Minibinder replacements against a DUF4296 domain protein

The binder covers a mostly helical surface of a DUF4296 domain-containing protein from an Ignavibacteria bacterium, where aromatic and aliphatic side chains lie among charged ones. Nothing here has been assayed: the structures and all effects on binding are model predictions.

Target sequence, possibly a single domain of the protein: MKLLKYLGIILFAITLSSCSNGKVINDEEKFAALYVDLLISSEKNSGDINRVKSERQKIFSKYEVTPEEYKATLNYYSEKPDRWKEFFDRVNARIVALRKNNKV

Starting minibinder, 75 residues: SEEENRRILAEVKKIASGLSPSEIFRLVQEAVAAVDRLSKSGSERAKKGKRLALNILAVLAKPLNEALERQAQGQ

A model of the two together, with the target as the first chain:
């Protein structure tokens, strides 16, 4: 049997496996940045559901995060109160930094 | 008391389930600020208050995530 056919089957199987579960994102600063963008978009576009949906998809694409990875990562951070508090400390610090930069 | 704290946590969860993401996040910000202020005191009352504030923060996680999901689905 040809090696190329086996490689094609293996690569296809790997592709199917990679779509099965949400992976926890290890980059805490990246995830905090994503979450802040979601909060800002939610506030800016309150009452315009189509804009909220499109901005959310743009944010997920910007950080290269799937909805499944997002959910898994939120579950990880919310699992313990101290971990969740540390996460929100990062989120608040970023919001403060953005407000200082937006004063211009 | 422990029973009063359980009632507070249940009421917070109930109220938060009907709020927008920005409203829940404001509650989260207040809980974080309370933890920080209460951490500066060594009194027994401050330690108990800090534990309650941390528990409030923990029970807000699920409502906030669900509110963000509802908003993304047009609800």
């Amino acid at each position: 049997m040809k090696l190329l056919k086996y490689l094609g089957i293996i690569l296809f199987a790997i592709t199917l496996s990679s779509c099965s579960n949400g992976k926890v994102i290890n980059d805490e600063e990246k995830f905090a940045a994503l979450y802040v963008d979601l909060l800002i978009s939610s506030e800016k576009n309150s009452g315009d559901i189509n804009r909220v949906k499109s901005e959310r998809q743009k944010i997920f694409s910007k950080y290269e995060v799937t909805p499944e990875e997002y959910k898994a990562t939120l579950n990880y951070y919310s699992e313990k109160p101290d971990r969740w508090k540390e996460f929100f400390d990062r989120v608040n610090a970023r919001i403060v930094a953005l407000r200082k930069n937006n004063k211009v | 008391s422990e029973e009063e704290n359980r009632r507070i946590l249940a009421e917070v969860k109930k109220i938060a389930s009907g709020l927008s993401p920005s409203e829940i996040f404001r509650l989260v910000q207040e809980a974080v600020a309370a933890v920080d202020r209460l951490s500066k005191s060594g009194s027994e009352r401050a330690k108990k208050g800090k534990r309650l504030a941390l528990n409030i923060l923990a029970v807000l996680a699920k409502p906030l995530n669900e509110a963000l999901e509802r908003q993304a689905q047009g609800q």

The starting design cannot be placed on the target with confidence. Every replacement is in the binder, and each mutant is built from the running best and compared with it.

Mutant 1. Following R37E/S41G, predicted binding to the target is enhanced. The binder now has a defined pose, yet neither its E37, in helix 2, nor its G41, in a loop, keeps a steady contact with the target. The charge reversal or the extra loop freedom may act indirectly, but their effects cannot be separated. This mutant becomes the running best.

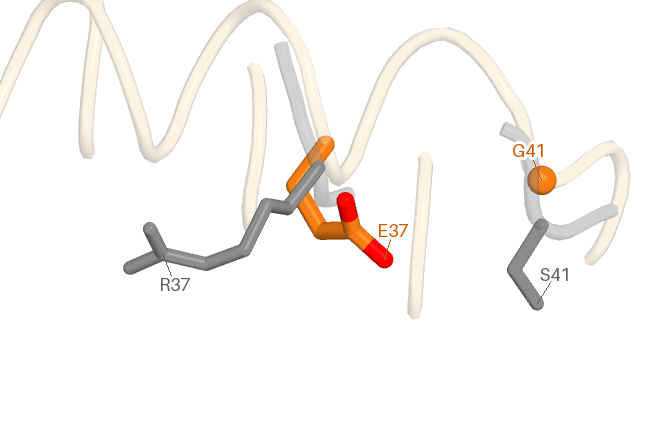
R37E/S41G, with no target residue near enough to draw; close-ups show old side chains in gray, new ones in orange and target residues in blue. The close-ups each come from a single predicted structure, whose polar contacts are dashed; only those that persist from model to model count as bonds in the text.

Mutant 2. Following A72R, the target is expected to be bound far worse than by the running best. Binder A72, in helix 3, only grazes target V52, K53 and R56, and with arginine there is no reliable pose. A long cation probably fits badly beside two basic target residues.

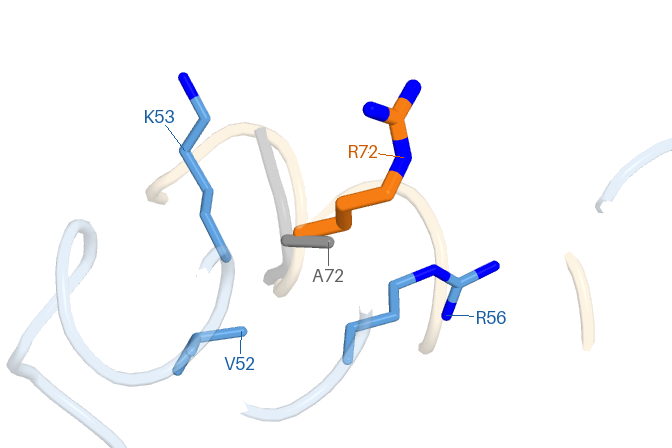
A72R beside target V52, K53 and R56.

Mutant 3. With L54S, the design likely ranks below the running best in predicted binding. Binder L54, in helix 3, rests against target P81, D82 and K85, whereas the serine mutant cannot be placed reliably. Serine is presumably too small and polar to cover the proline ring and the lysine's hydrocarbon stem.

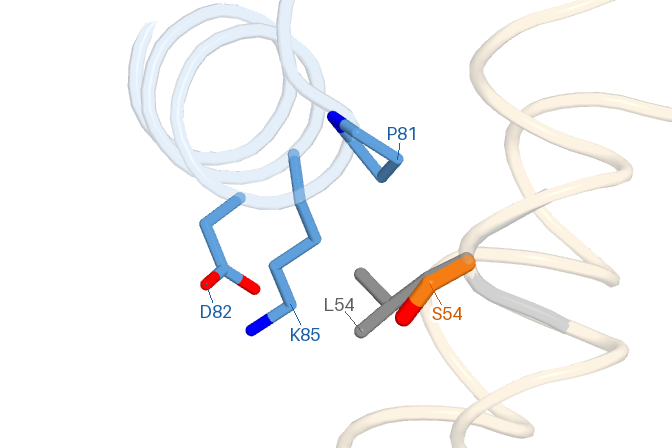
L54S laid onto the earlier pose, with target P81, D82 and K85.

Mutant 4. With A72V in place, modelled binding is weaker than for the running best. The light contact with target V52, K53 and R56 gives way to an uncertain pose, though the penalty is smaller than for arginine. Valine is uncharged, so bulk or its poorer fit to a helix may also matter here.

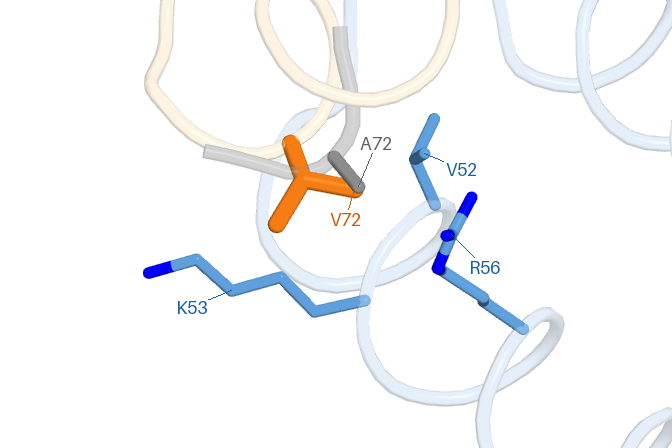
A72V with target V52, K53 and R56.

Mutant 5. Incorporating F25S/A72Y is predicted to reduce affinity sharply. Binder F25, in helix 2, lies on a hydrophobic patch of target L39, F88, V91 and I95, and the mutant has no dependable pose. Serine would leave that patch uncovered and tyrosine may crowd the space by target V52, K53 and R56, so either could be responsible.

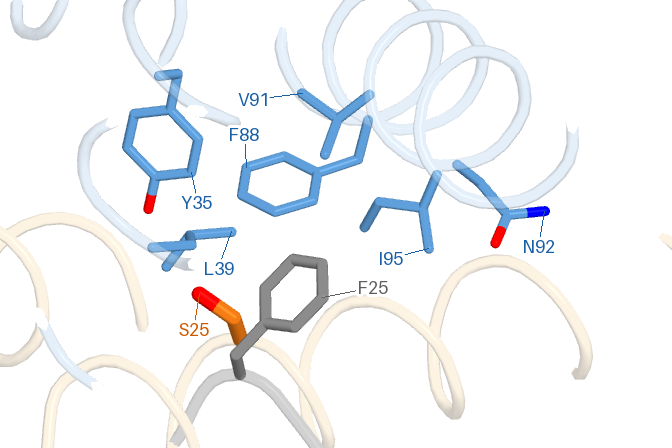
F25S with the surrounding target residues, including L39, F88, V91 and I95.

Mutant 6. Computed binding of the target after L54Y deteriorates. The pose survives, and the tyrosine still packs against target P81 and K85, but leucine's contact with D82 is gone. Since serine also does worse, the site seems to suit a medium-sized aliphatic side chain.

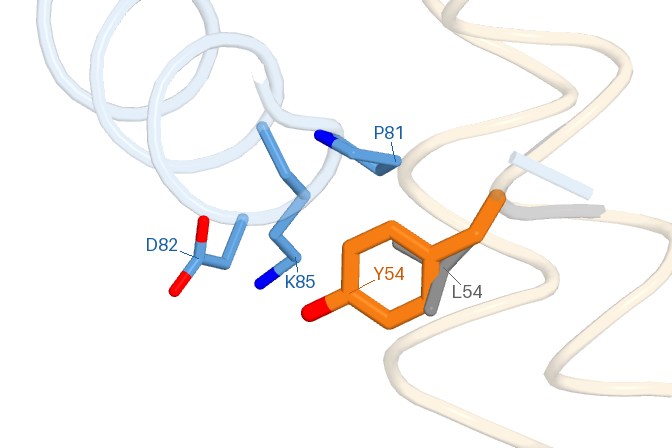
L54Y with target P81, D82 and K85, the old binder laid onto the new pose.

Mutant 7. Following P21M, predicted binding is essentially unaltered. Binder P21, in helix 2, just brushes target S42, while methionine packs against L39, S42 and E43, and binder S22 gains a hydrogen bond to target E43. However, binder Q71 loses its hydrogen bond to target S42 and its packing on V52. The gains and losses may cancel, and P21 stays.

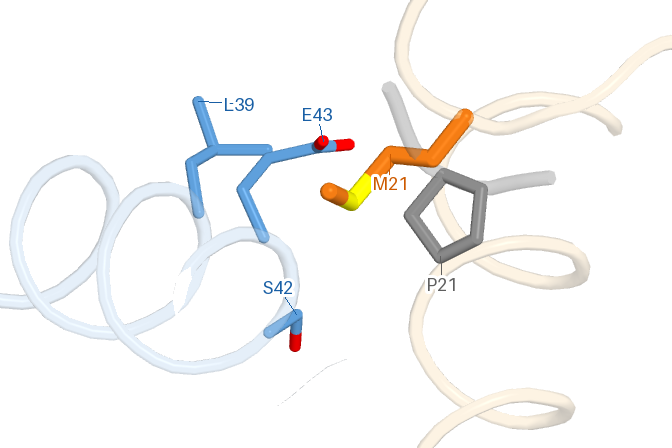
P21M with target L39, S42 and E43.

Mutant 8. Following A61M/L68I, the target is expected to be bound much less well than by the running best. In helix 3, binder A61 sits against target W84 and binder L68 against target Y35; the mutant's placement is uncertain. Methionine may be too long for alanine's space, or isoleucine's branch near the backbone may spoil the fit on the tyrosine.

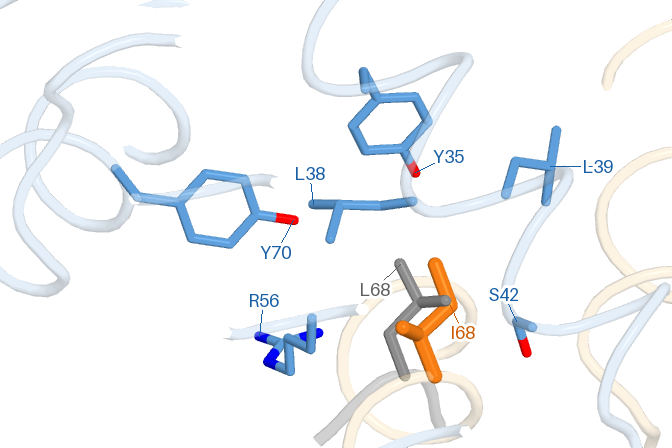
L68I with nearby target residues, including Y35, L38 and L39.

Mutant 9. With A58V/L64N, predicted binding likely ranks far below that of the running best. Binder A58 packs against target P81 and binder L64 against target Y35 and F88, both from helix 3, and no clear pose remains after the change. Polar asparagine is a poor substitute for leucine between aromatic rings, but valine crowding the proline is an equally open explanation.

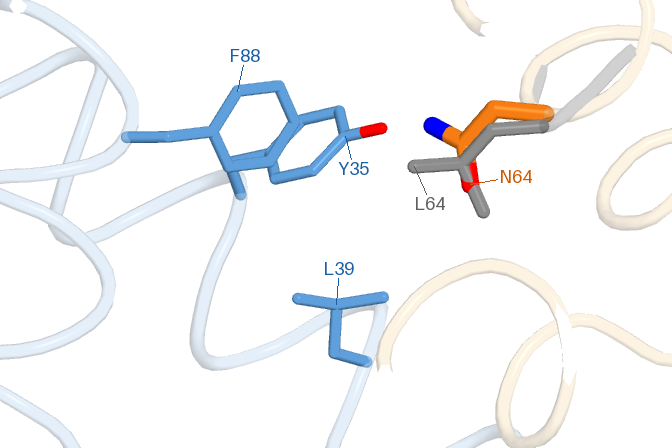
L64N laid onto the earlier pose, with target Y35, L39 and F88.

Mutant 10. With F25I in place, modelled binding is much weaker than for the running best. Phenylalanine's packing on target L39, F88, V91 and I95 gives way to an unreliable pose. Hydrophobicity alone appears insufficient: isoleucine branches next to the backbone, which may suit neither the helix nor the patch.

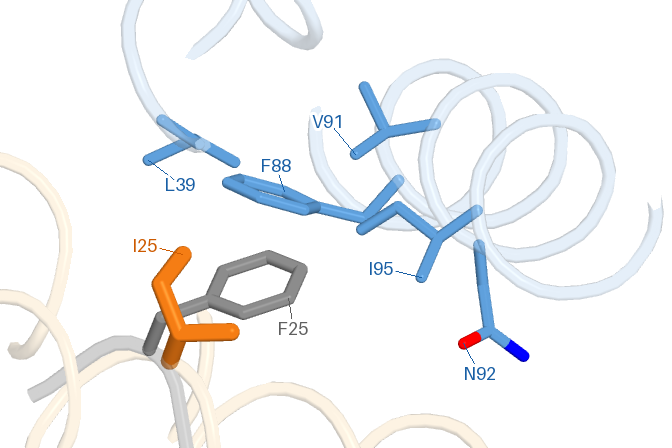
F25I with target L39, F88, V91, N92 and I95.

Mutant 11. Incorporating S22K/E69K is expected to cut affinity heavily. Binder S22, in helix 2, lightly touches target E43, and binder E69, in helix 3, forms a salt bridge with target R56. The mutant lacks a settled pose. Swapping that bridge for like charges is a plausible cause, though the lysine at 22 may contribute.

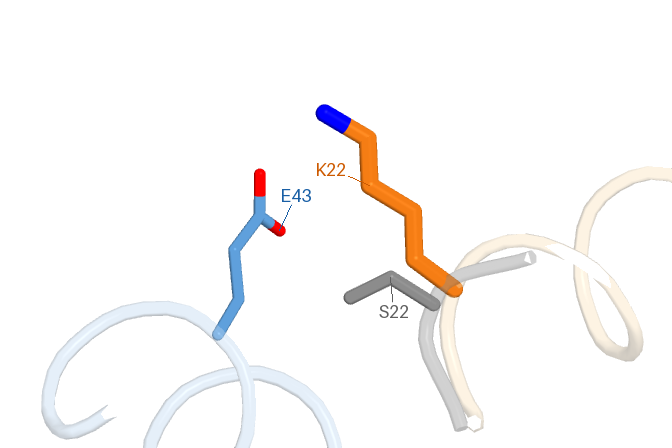
S22K laid onto the earlier pose, beside target E43.

Mutant 12. Predicted binding after L64M/L68R deteriorates greatly. Both binder leucines pack against target Y35, with L64 also reaching F88, and without them the binder cannot be placed with confidence. Methionine is the milder change, whereas arginine brings charge onto a hydrophobic contact, but neither is tested alone.

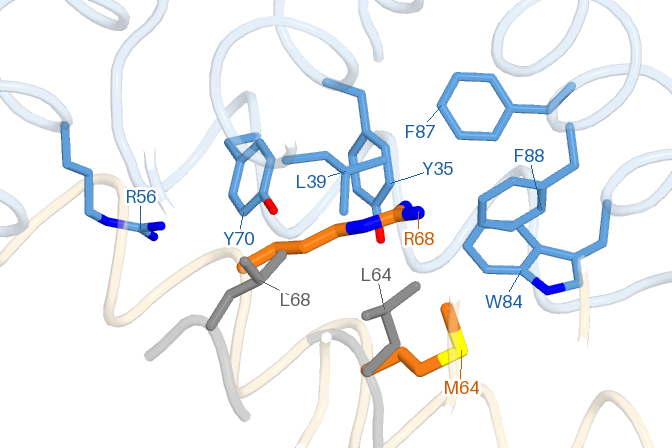
L64M/L68R laid onto the earlier pose, with target residues including Y35, L39, R56 and F88.

Mutant 13. Following E69R, computed binding is strongly reduced. The salt bridge to target R56 loses its acidic partner, and the pose becomes uncertain. This single replacement supports the inference from E69K that a positive charge is unwelcome opposite R56.

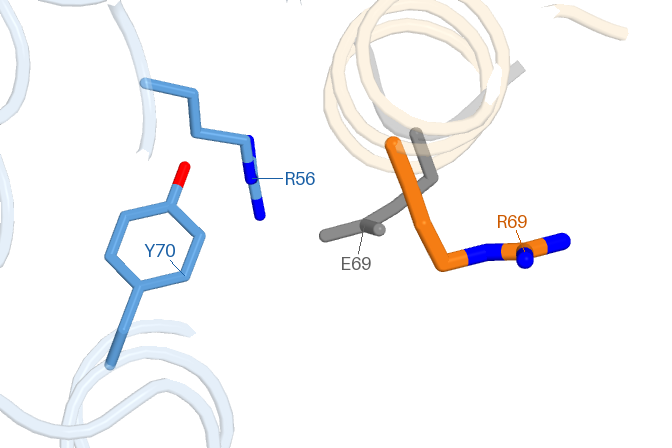
E69R with target R56 and Y70.

Mutant 14. Following R51Q, the target is expected to be bound far better than by the running best. Neither arginine nor glutamine at this helix 3 position holds a steady target contact. Elsewhere, binder V32 gains packing on target K85 and binder L68 on target L39, while a backbone hydrogen bond between binder L57 and target W84 disappears. Removing a positive charge may let the helices settle differently, though the contacts do not clearly explain so large a gain. R51Q joins the running best.

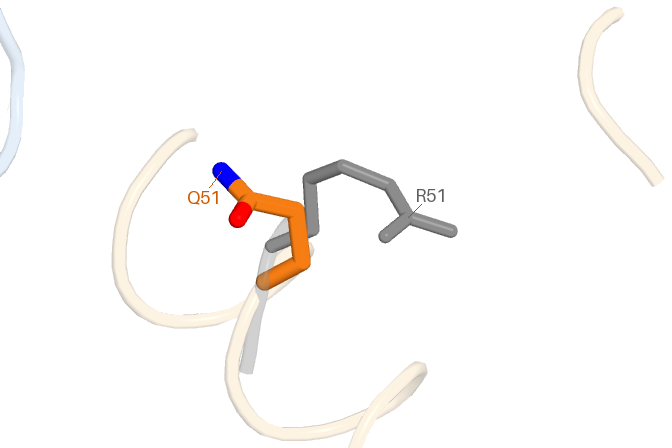
R51Q, with no target residue close enough to be drawn.

Mutant 15. With L54Q/L57W, the design likely ranks far below the running best in modelled binding. Binder L54 now packs against target P81 and K85, and binder L57, also in helix 3, against target W84, K85 and F88. The mutant has no trustworthy pose. Glutamine makes one contact more polar and tryptophan may overfill the other, so both could contribute.

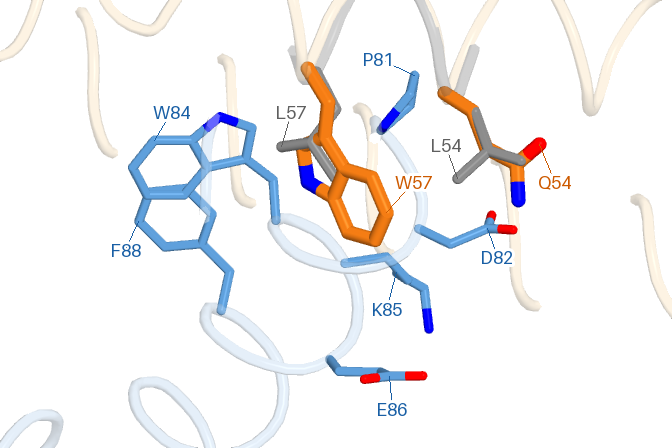
L54Q/L57W laid onto the earlier pose, with target residues including P81, W84, K85 and F88.

Mutant 16. With A61K in place, predicted binding is far weaker than for the running best. Alanine's methyl group lies against target W84, and with lysine the placement is uncertain. Taken with the mutant carrying A61M, this suggests little room for a long side chain.

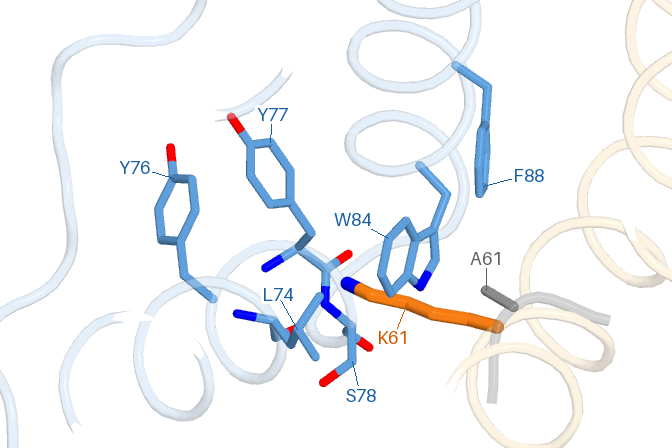
A61K laid onto the earlier pose, with target residues including L74, W84 and F88.

Mutant 17. Incorporating P63N is predicted to boost affinity. Position 63 has no steady target contact before or after, but replacing a proline within helix 3 may relax the helix. Binder A61 gains packing on target F88, binder L64 on target L39 and binder A72 on target R56, while binder L68 loses its contact with target L39. P63N is carried into the running best.

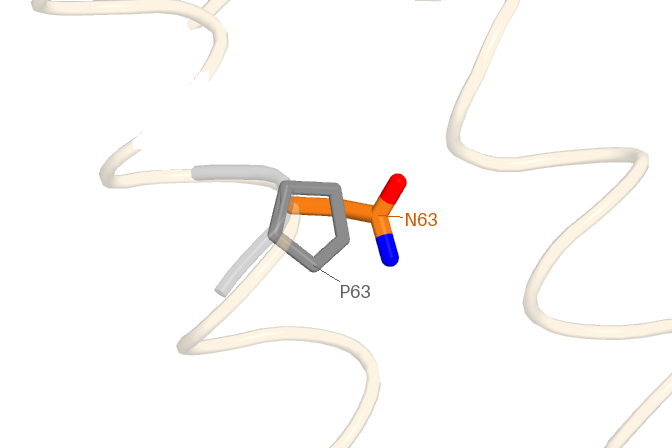
P63N, with no target residue within drawing range.

Mutant 18. Modelled binding after F25L remains comparable. Leucine keeps the contact with target L39 but not those with F88, V91 and I95, and binder L57 also leaves target F88. In possible compensation, binder Q29 gains a hydrogen bond to target N92 and binder L68 packs on target L39 again. An aromatic ring thus seems dispensable in this background, and the contrast with the earlier F25I may reflect side-chain shape. F25 stays.

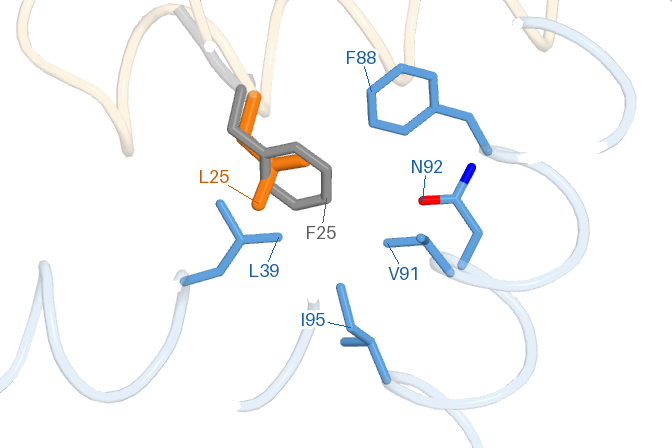
F25L with target L39, F88, V91, N92 and I95.

The best design overall is mutant 17, carrying R37E/S41G/R51Q/P63N. Its predicted binding is far better than the start's, and its interface is modelled with confidence.

Final sequence: SEEENRRILAEVKKIASGLSPSEIFRLVQEAVAAVDELSKGGSERAKKGKQLALNILAVLAKNLNEALERQAQGQ

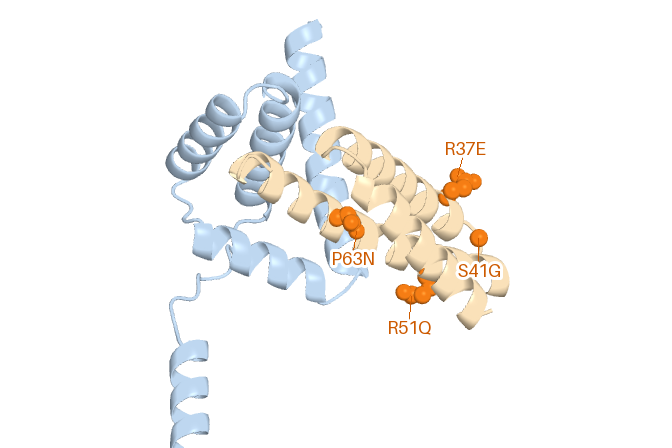
The final complex, with the target in pale blue, the binder in pale orange and side chains that differ from the start as orange spheres.

The predictions favor a hydrophobic core built from binder helices 2 and 3. Binder F25 covers target L39, F88, V91 and I95, with leucine a comparable alternative. Binder L54 and L57 cover the stretch containing target P81, W84, K85 and F88, and binder L64 and L68 meet target Y35. Of these four leucines, only L54 is tested alone. Small side chains appear best at binder 61, against target W84 and F88, and at binder 72, against target R56.

Around that core, the predictions favor an acid at binder 69 to pair with target R56. The final model also has a salt bridge from binder D36 to target K85, despite target D89 close by, and hydrogen bonds from binder N65 to target Y35 and binder Q71 to target S42; these three binder positions are untested. The models disfavor positive charge at binder 69, larger residues at 61 and 72, isoleucine at 25, and serine or tyrosine at 54. Every predicted gain comes from leaving the contact residues intact and changing positions with no steady target contact.